Biochemist: The target is the antirestriction protein from Capnocytophaga.

Target sequence: MNYILNEIRIYVGTYKKYNEGNLFGKWFTLSNYDDIEAFYADCKRLHQDEEDPELMFQDWKCPPIFDGFIGECHLDKSIFEMALLLEEMSDDDIEIVQNYIYLTGIPLNEQTIEKAQERYIGYFSTETDFAEYYAEQTGLLQNIPDEVAMYFDYEAYARDLDFMEHNNHYFYNY

Starting minibinder: RPYEFFDRNYDKLGARFPEFERRYGAFREARAAGAPEAELSRLRRAAFRYLIEQDQDEVQRLLR

This is the structural model for those sequences.
Amino acid sequence: MNYILNEIRIYVGTYKKYNEGNLFGKWFTLSNYDDIEAFYADCKRLHQDEEDPELMFQDWKCPPIFDGFIGECHLDKSIFEMALLLEEMSDDDIEIVQNYIYLTGIPLNEQTIEKAQERYIGYFSTETDFAEYYAEQTGLLQNIPDEVAMYFDYEAYARDLDFMEHNNHYFYNY
Amino acid sequence: RPYEFFDRNYDKLGARFPEFERRYGAFREARAAGAPEAELSRLRRAAFRYLIEQDQDEVQRLLR
Repeated sequence: MNYILNEIRIYVGTYKKYNEGNLFGKWFTLSNYDDIEAFYADCKRLHQDEEDPELMFQDWKCPPIFDGFIGECHLDKSIFEMALLLEEMSDDDIEIVQNYIYLTGIPLNEQTIEKAQERYIGYFSTETDFAEYYAEQTGLLQNIPDEVAMYFDYEAYARDLDFMEHNNHYFYNY
Repeated sequence: RPYEFFDRNYDKLGARFPEFERRYGAFREARAAGAPEAELSRLRRAAFRYLIEQDQDEVQRLLR
């Protein structure tokens, strides 16, 4: 069982029943299905008392990285493929991708995963800690005598850097 | 019209389920204020989740 899909649960009723105040439905867990077609087939089986049920997703629970994948009458068909990709990733890498999606507003797909990983710099407790790291990595002060370098204003340097940051995760802004 | 049913029955449901009144009331206030659809969806689902968890025979009898 895919552990990512096991965290995706949808309560499925119908618009007809909802409009009559009838909350009959069921929580479906996506890990029980091989694909989106199998999921829809089981939903329709539950509501087979209706000739052509118009399914309504009345509530759902899912990892935040899937924000926008589930709506009242919409389930992104790529959710199964994306869950397979995320299963191969560490929790830390998933968190990195999630912060990148928040910063850019670009939804989860293969390209967003690649760009998040490509553009990721690291985790830093403070902006000054990031600035010190970046100055070292770029060799900013490598040819500056110690008696001069000791007066370097990392806080001012950090303010001029053009990077994206959320939850202490830093990304290149290109 | 999915909101019409629960709007019409708001007082009746609220009298029996004060927690539903609180949650659905928050949704109604946000809708009147023109809140974004994402927030409206979240608030409505919180109210709906509460009601799904209640005794459905009792809910249906109340709404008859």

Structural biologist: All structures and binding changes here are computed predictions, not laboratory measurements.

Biochemist: Does the replacement R44→Y make this binder stickier to the target?

Structural biologist: Yes, it is predicted to be stickier. On binder helix 3, arginine's salt bridge with target E72 gives way to a tyrosine that rests against target Y18 and hydrogen-bonds to it. The backbone of binder P2 also gains a hydrogen bond to Y18, although binder Q60 loses one to target G21. Closer engagement of Y18 may outweigh the losses. This candidate becomes the template, the best design so far and the basis for further replacements.

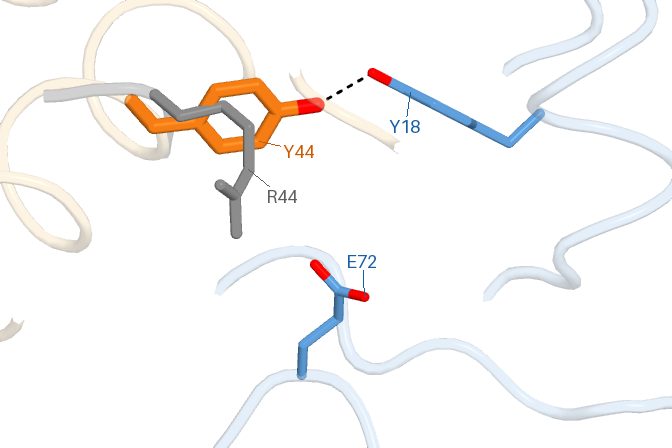
R44→Y beside target Y18 and E72, with the old side chain gray, the new one orange and target residues blue. The close-ups each come from a single predicted structure, whose polar contacts are dashed; the description keeps to bonds found in a majority of the models.

Biochemist: Which direction does binding move with F48→L?

Structural biologist: Downward, in the prediction. This helix 3 phenylalanine touches target Y11, Y18, L23 and Q58. Leucine keeps L23 and Q58 but loses the tyrosines, probably because it lacks the ring's reach and flat face. The template keeps F48.

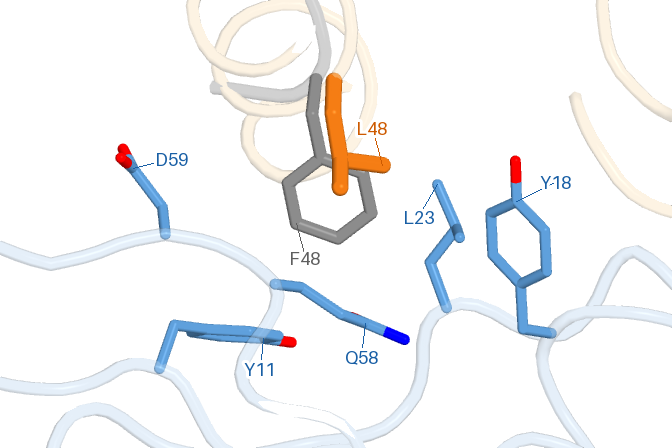
F48→L among target Y11, Y18, L23 and Q58.

Biochemist: If R45→I were the only difference from the template, would binding remain the same?

Structural biologist: No, it would be expected to fall sharply. R45, on binder helix 3, forms a salt bridge with target D59, lies against target W60 and hydrogen-bonds to its backbone. Isoleucine's side chain can supply neither polar interaction, and the candidate cannot be placed reliably.

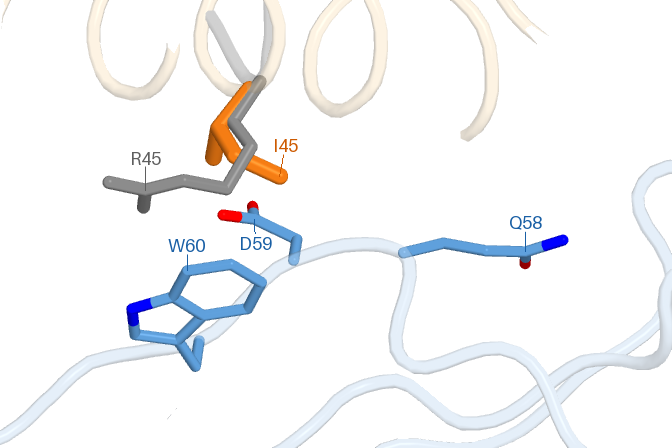
R45→I overlaid on the template's pose, near target D59 and W60.

Biochemist: Does I52→W weaken or strengthen binding?

Structural biologist: It greatly weakens predicted binding. The helix 3 isoleucine nestles against target Y11 and L23. Tryptophan may be too bulky there, though the modelled complex is too uncertain to show a clash.

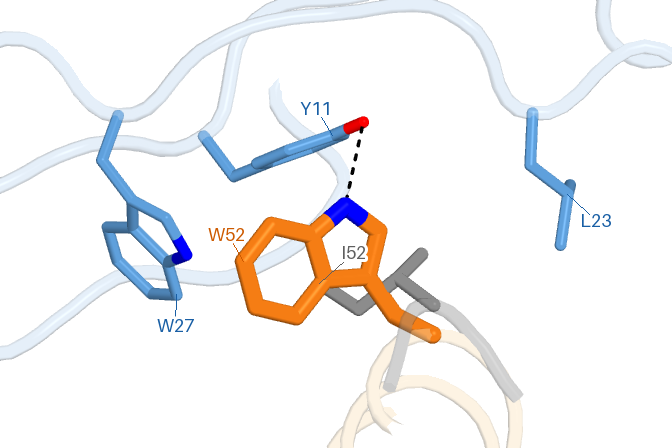
I52→W beside target Y11, L23 and W27.

Biochemist: Assume R49→K is introduced. Is binding predicted to drop?

Structural biologist: Yes, steeply. Binder R49, also on helix 3, pairs with the negative charge of target D59 while lying against the positive target K61. Lysine keeps the charge yet yields no dependable arrangement, suggesting that arginine's reach or hydrogen-bonding geometry matters.

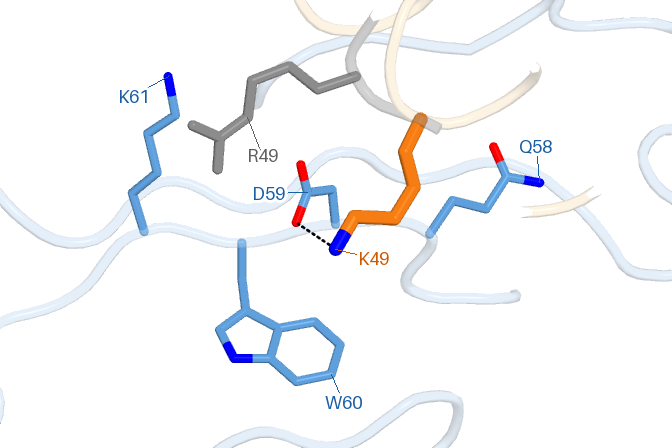
R49→K near target D59 and K61.

Biochemist: Do P2→I and R49→Q together make the binder stickier?

Structural biologist: No, it is predicted to be far less sticky, with its placement unresolved. In the template, P2 sits in the binder's opening loop against target Y18. Isoleucine would loosen that backbone, and glutamine cannot form the salt bridge with target D59. Either could be responsible.

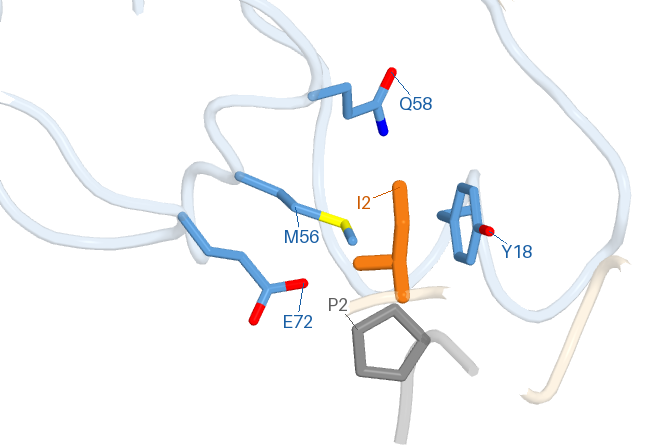
P2→I near target Y18, M56 and E72.

Biochemist: Which way does binding move with R49→H?

Structural biologist: Downward, as modelled. Histidine hydrogen-bonds to target D59 and touches target W27, but the salt bridge is gone. Those contacts may explain why it costs less than lysine. R49 stays.

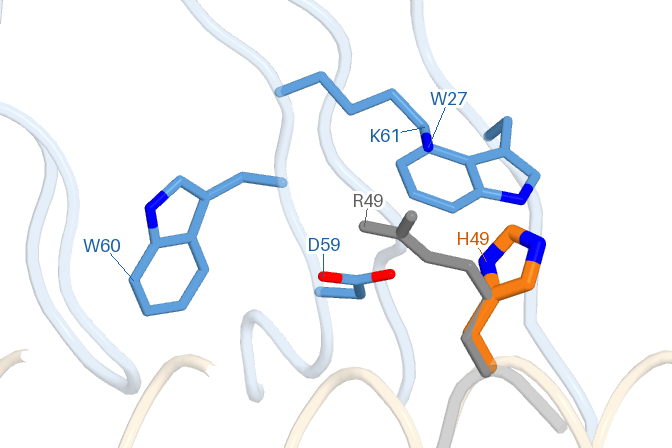
R49→H beside target W27, D59 and K61.

Biochemist: With F48→I as the only change, would binding stay the same?

Structural biologist: No, a large decrease is predicted, and no clear binding position emerges. Isoleucine branches near the backbone and probably cannot span target Y11, Y18, L23 and Q58 as the ring does.

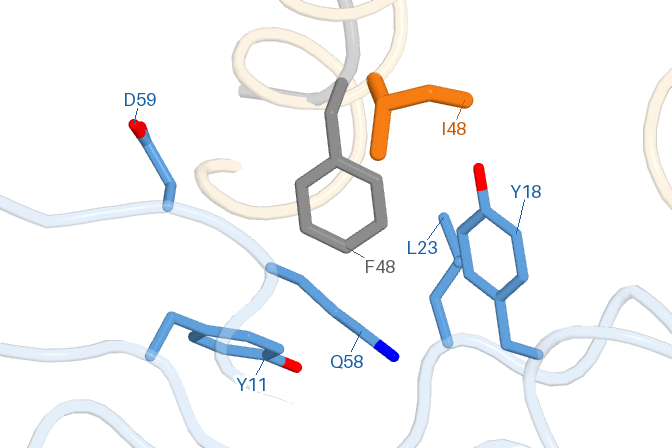
F48→I among target Y11, Y18, L23 and Q58.

Biochemist: Does combining P2→N with I52→Y weaken or strengthen binding?

Structural biologist: It weakens computed binding severely, leaving the new contacts uncertain. Asparagine removes the rigid proline beside target Y18, while tyrosine puts a large ring by target Y11 and L23. Crowding would fit the tryptophan result, but the two effects cannot be separated.

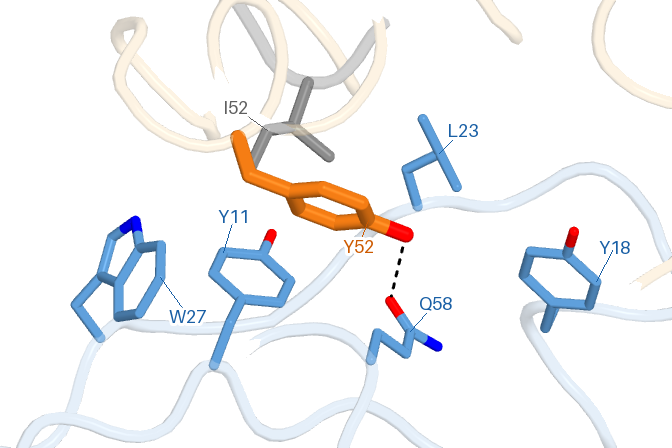
I52→Y near target Y11, L23 and W27.

Biochemist: Suppose S41→V is introduced. Is binding predicted to drop?

Structural biologist: Yes, a long way, with no convincing complex. This helix 3 serine only grazes target W60, so its contacts don't explain the loss.

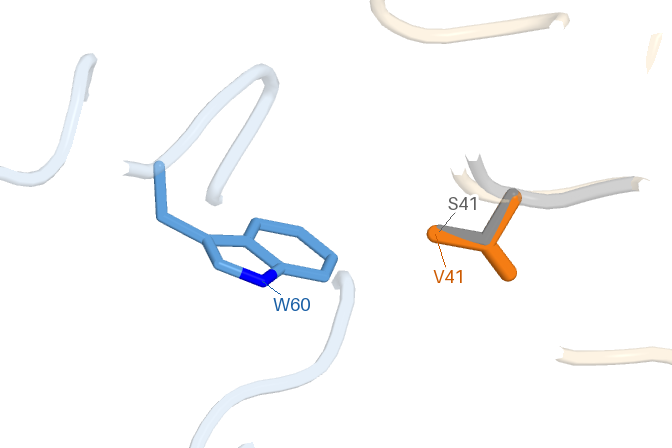
S41→V overlaid on the template's pose, beside target W60.

Biochemist: Is the binder stickier with S41→Y and R45→Y?

Structural biologist: No, it is modelled as much less sticky, and where it sits is unclear. Both rings would need room near target W60, and the salt bridge from binder R45 to target D59 is forfeited. Both replacements may contribute.

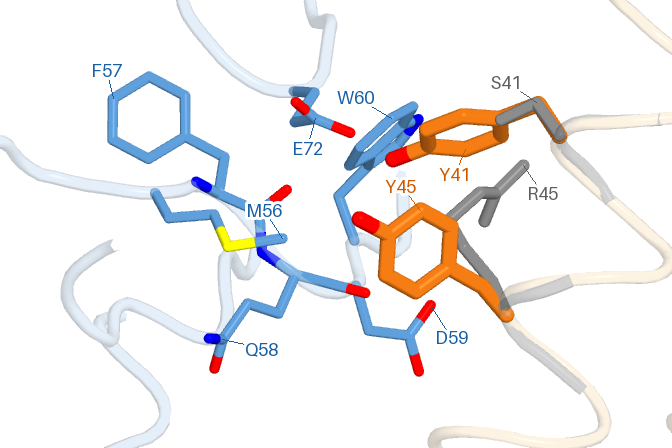
S41→Y and R45→Y overlaid on the template's pose, near target D59, W60 and E72.

Biochemist: Where does R49→M take binding?

Structural biologist: Far downward in the prediction, without a trustworthy structure. Methionine is long and flexible but uncharged, so it presumably cannot replace arginine as a partner for target D59.

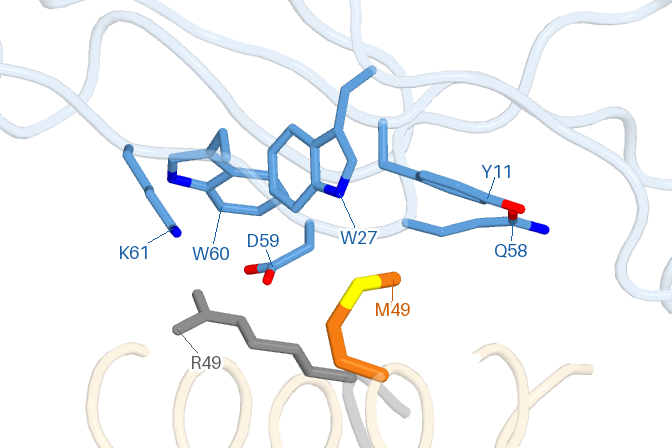
R49→M near target W27, D59 and K61.

Biochemist: If F48→Y were the sole difference, would binding hold steady?

Structural biologist: No, it would be expected to decrease greatly. Tyrosine only adds a hydroxyl, but the site among target Y11, Y18, L23 and Q58 may offer it no room or partner. The candidate's geometry is too doubtful to confirm that.

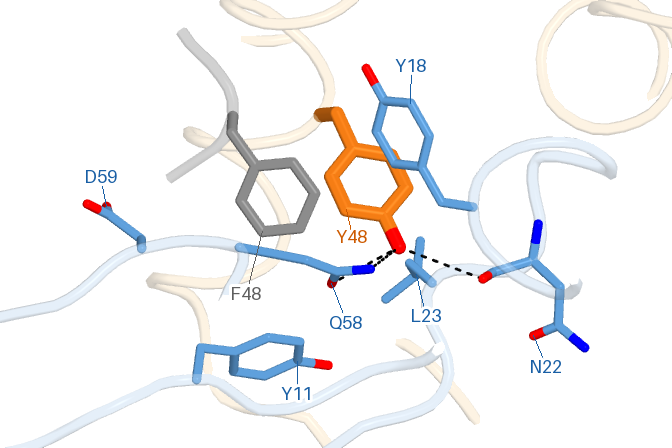
F48→Y among target Y11, Y18, L23 and Q58.

Biochemist: Does F5→M weaken or strengthen binding?

Structural biologist: It strengthens predicted binding. On binder helix 1, both side chains touch target Y18 and G21, so the contacts give no clear reason. Flexible methionine may simply fit that surface better. The template now carries M5 and Y44.

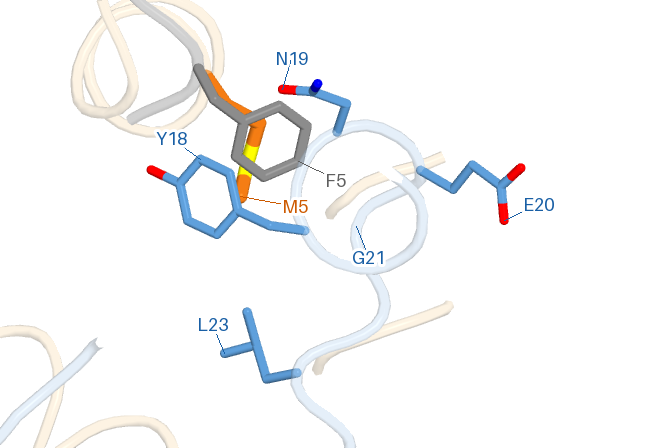
F5→M beside target Y18 and G21.

Biochemist: Assume M5→Q and L51→I are introduced. Is binding predicted to fall?

Structural biologist: Yes, heavily. Binder Q5 keeps target G21 but loses Y18, while I51 on helix 3 touches target L23 as leucine does. The binder shifts, gaining salt bridges to target E72 and K61 but bringing its E53 near the like-charged target D59. Binder P2 and Y44 lose their hydrogen bonds to Y18. Loosening around that tyrosine may be the cost, though neither replacement is isolated.

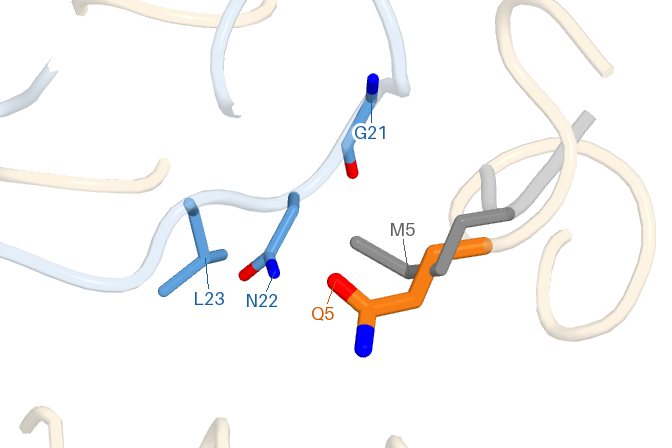
M5→Q near target G21, N22 and L23, with the template overlaid on the candidate's pose.

Biochemist: Do F48→I and I52→T make the binder stickier?

Structural biologist: No, it is predicted to be far less sticky, with no settled placement. Both original residues cover target Y11 and L23. F48→I is very costly alone, so the effect of the smaller, polar threonine is unknown.

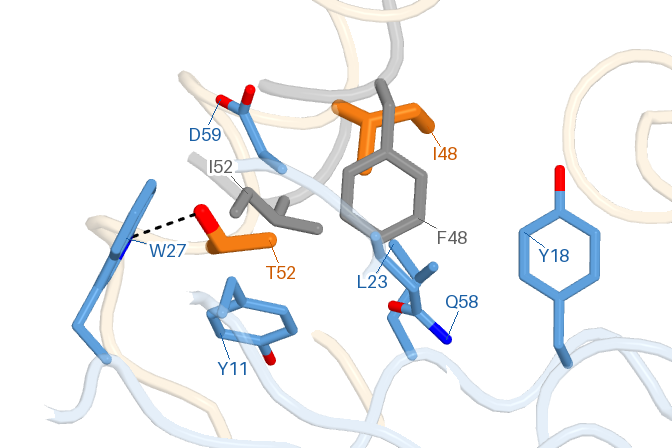
F48→I and I52→T near target Y11, Y18, L23 and W27.

Biochemist: Which direction does binding take with R45→G?

Structural biologist: Downward, as computed. Glycine hardly reaches target D59 and gives up the salt bridge and the hold on target W60. The hydrogen bonds from binder P2 and Y44 to target Y18 also go. Binder R1 takes up contact with D59 and W60, perhaps making this milder than isoleucine. R45 stays.

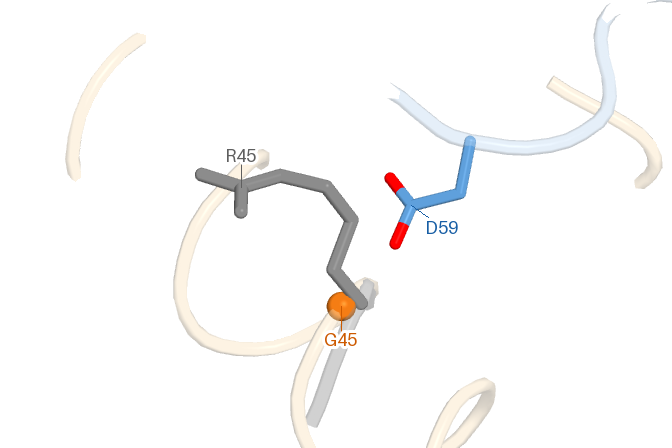
R45→G beside target D59, with the template overlaid on the candidate's pose.

Biochemist: If P2→Y were the only difference, would binding remain the same?

Structural biologist: Yes, it is predicted to stay about level. Tyrosine leans on target Y15 instead of Y18 and still touches M56 and E72, while binder Q60 meets target N22. The hydrogen bond to Y18 survives, plausibly because it uses the binder's backbone. The template keeps proline.

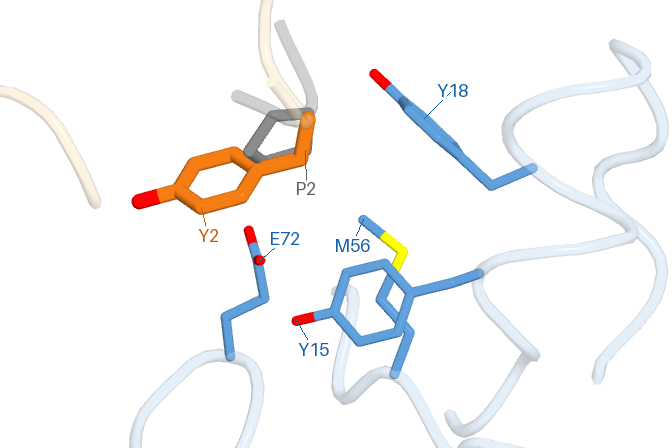
P2→Y among target Y15, Y18, M56 and E72.

Biochemist: Do F6→M and G14→S weaken or strengthen binding?

Structural biologist: They strengthen it in the prediction. Both lie on binder helix 1. Methionine touches target Y18 as phenylalanine does, position 14 has no consistent target contact either way, and binder R8 gains a hydrogen bond to the backbone of target N19. Methionine may fit better, or serine may steady the helix, but neither can be credited alone. Both enter the template.

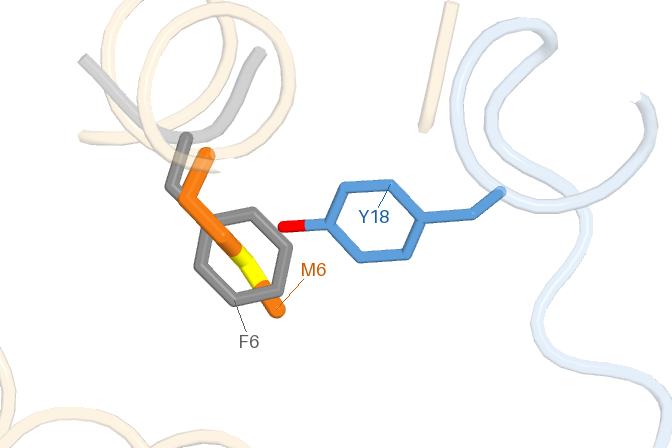
F6→M beside target Y18.

Biochemist: Which candidate ranks highest overall?

Structural biologist: The one carrying F5→M, F6→M, G14→S and R44→Y. Its predicted binding is far better than the starting design's, and its interface is modelled with confidence.

Its sequence: RPYEMMDRNYDKLSARFPEFERRYGAFREARAAGAPEAELSRLYRAAFRYLIEQDQDEVQRLLR

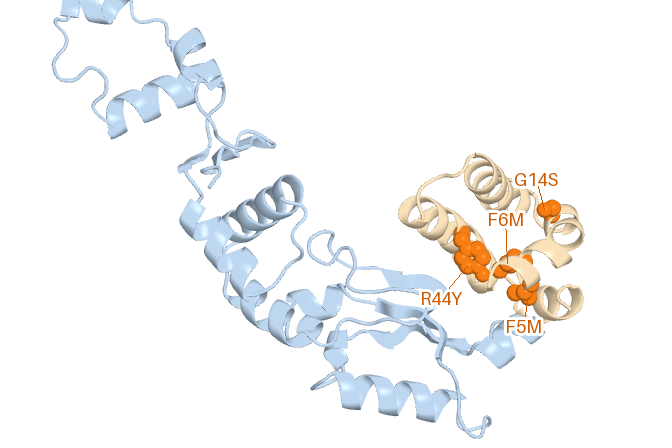
The whole complex, with the target pale blue, the binder pale orange and side chains that differ from the start as orange spheres.

Biochemist: What does this target want from a binder?

Structural biologist: The predictions favor surrounding target Y18, with a hydrogen-bonding tyrosine at binder position 44, methionine at 5 and a backbone hydrogen bond from 2, where proline and tyrosine both serve. Methionine at 6 is supported only together with serine at 14.

Over target Y11 and L23, they favor phenylalanine at binder position 48 and compact, hydrophobic isoleucine at 52, with binder L51 also covering L23. At target D59, they favor arginines at binder positions 45 and 49, and at 49 positive charge alone seems insufficient.

They argue against replacing either arginine, removing the ring at 48 or adding a hydroxyl to it, putting a bulky aromatic at 52, and exchanging the small serine at 41 for valine.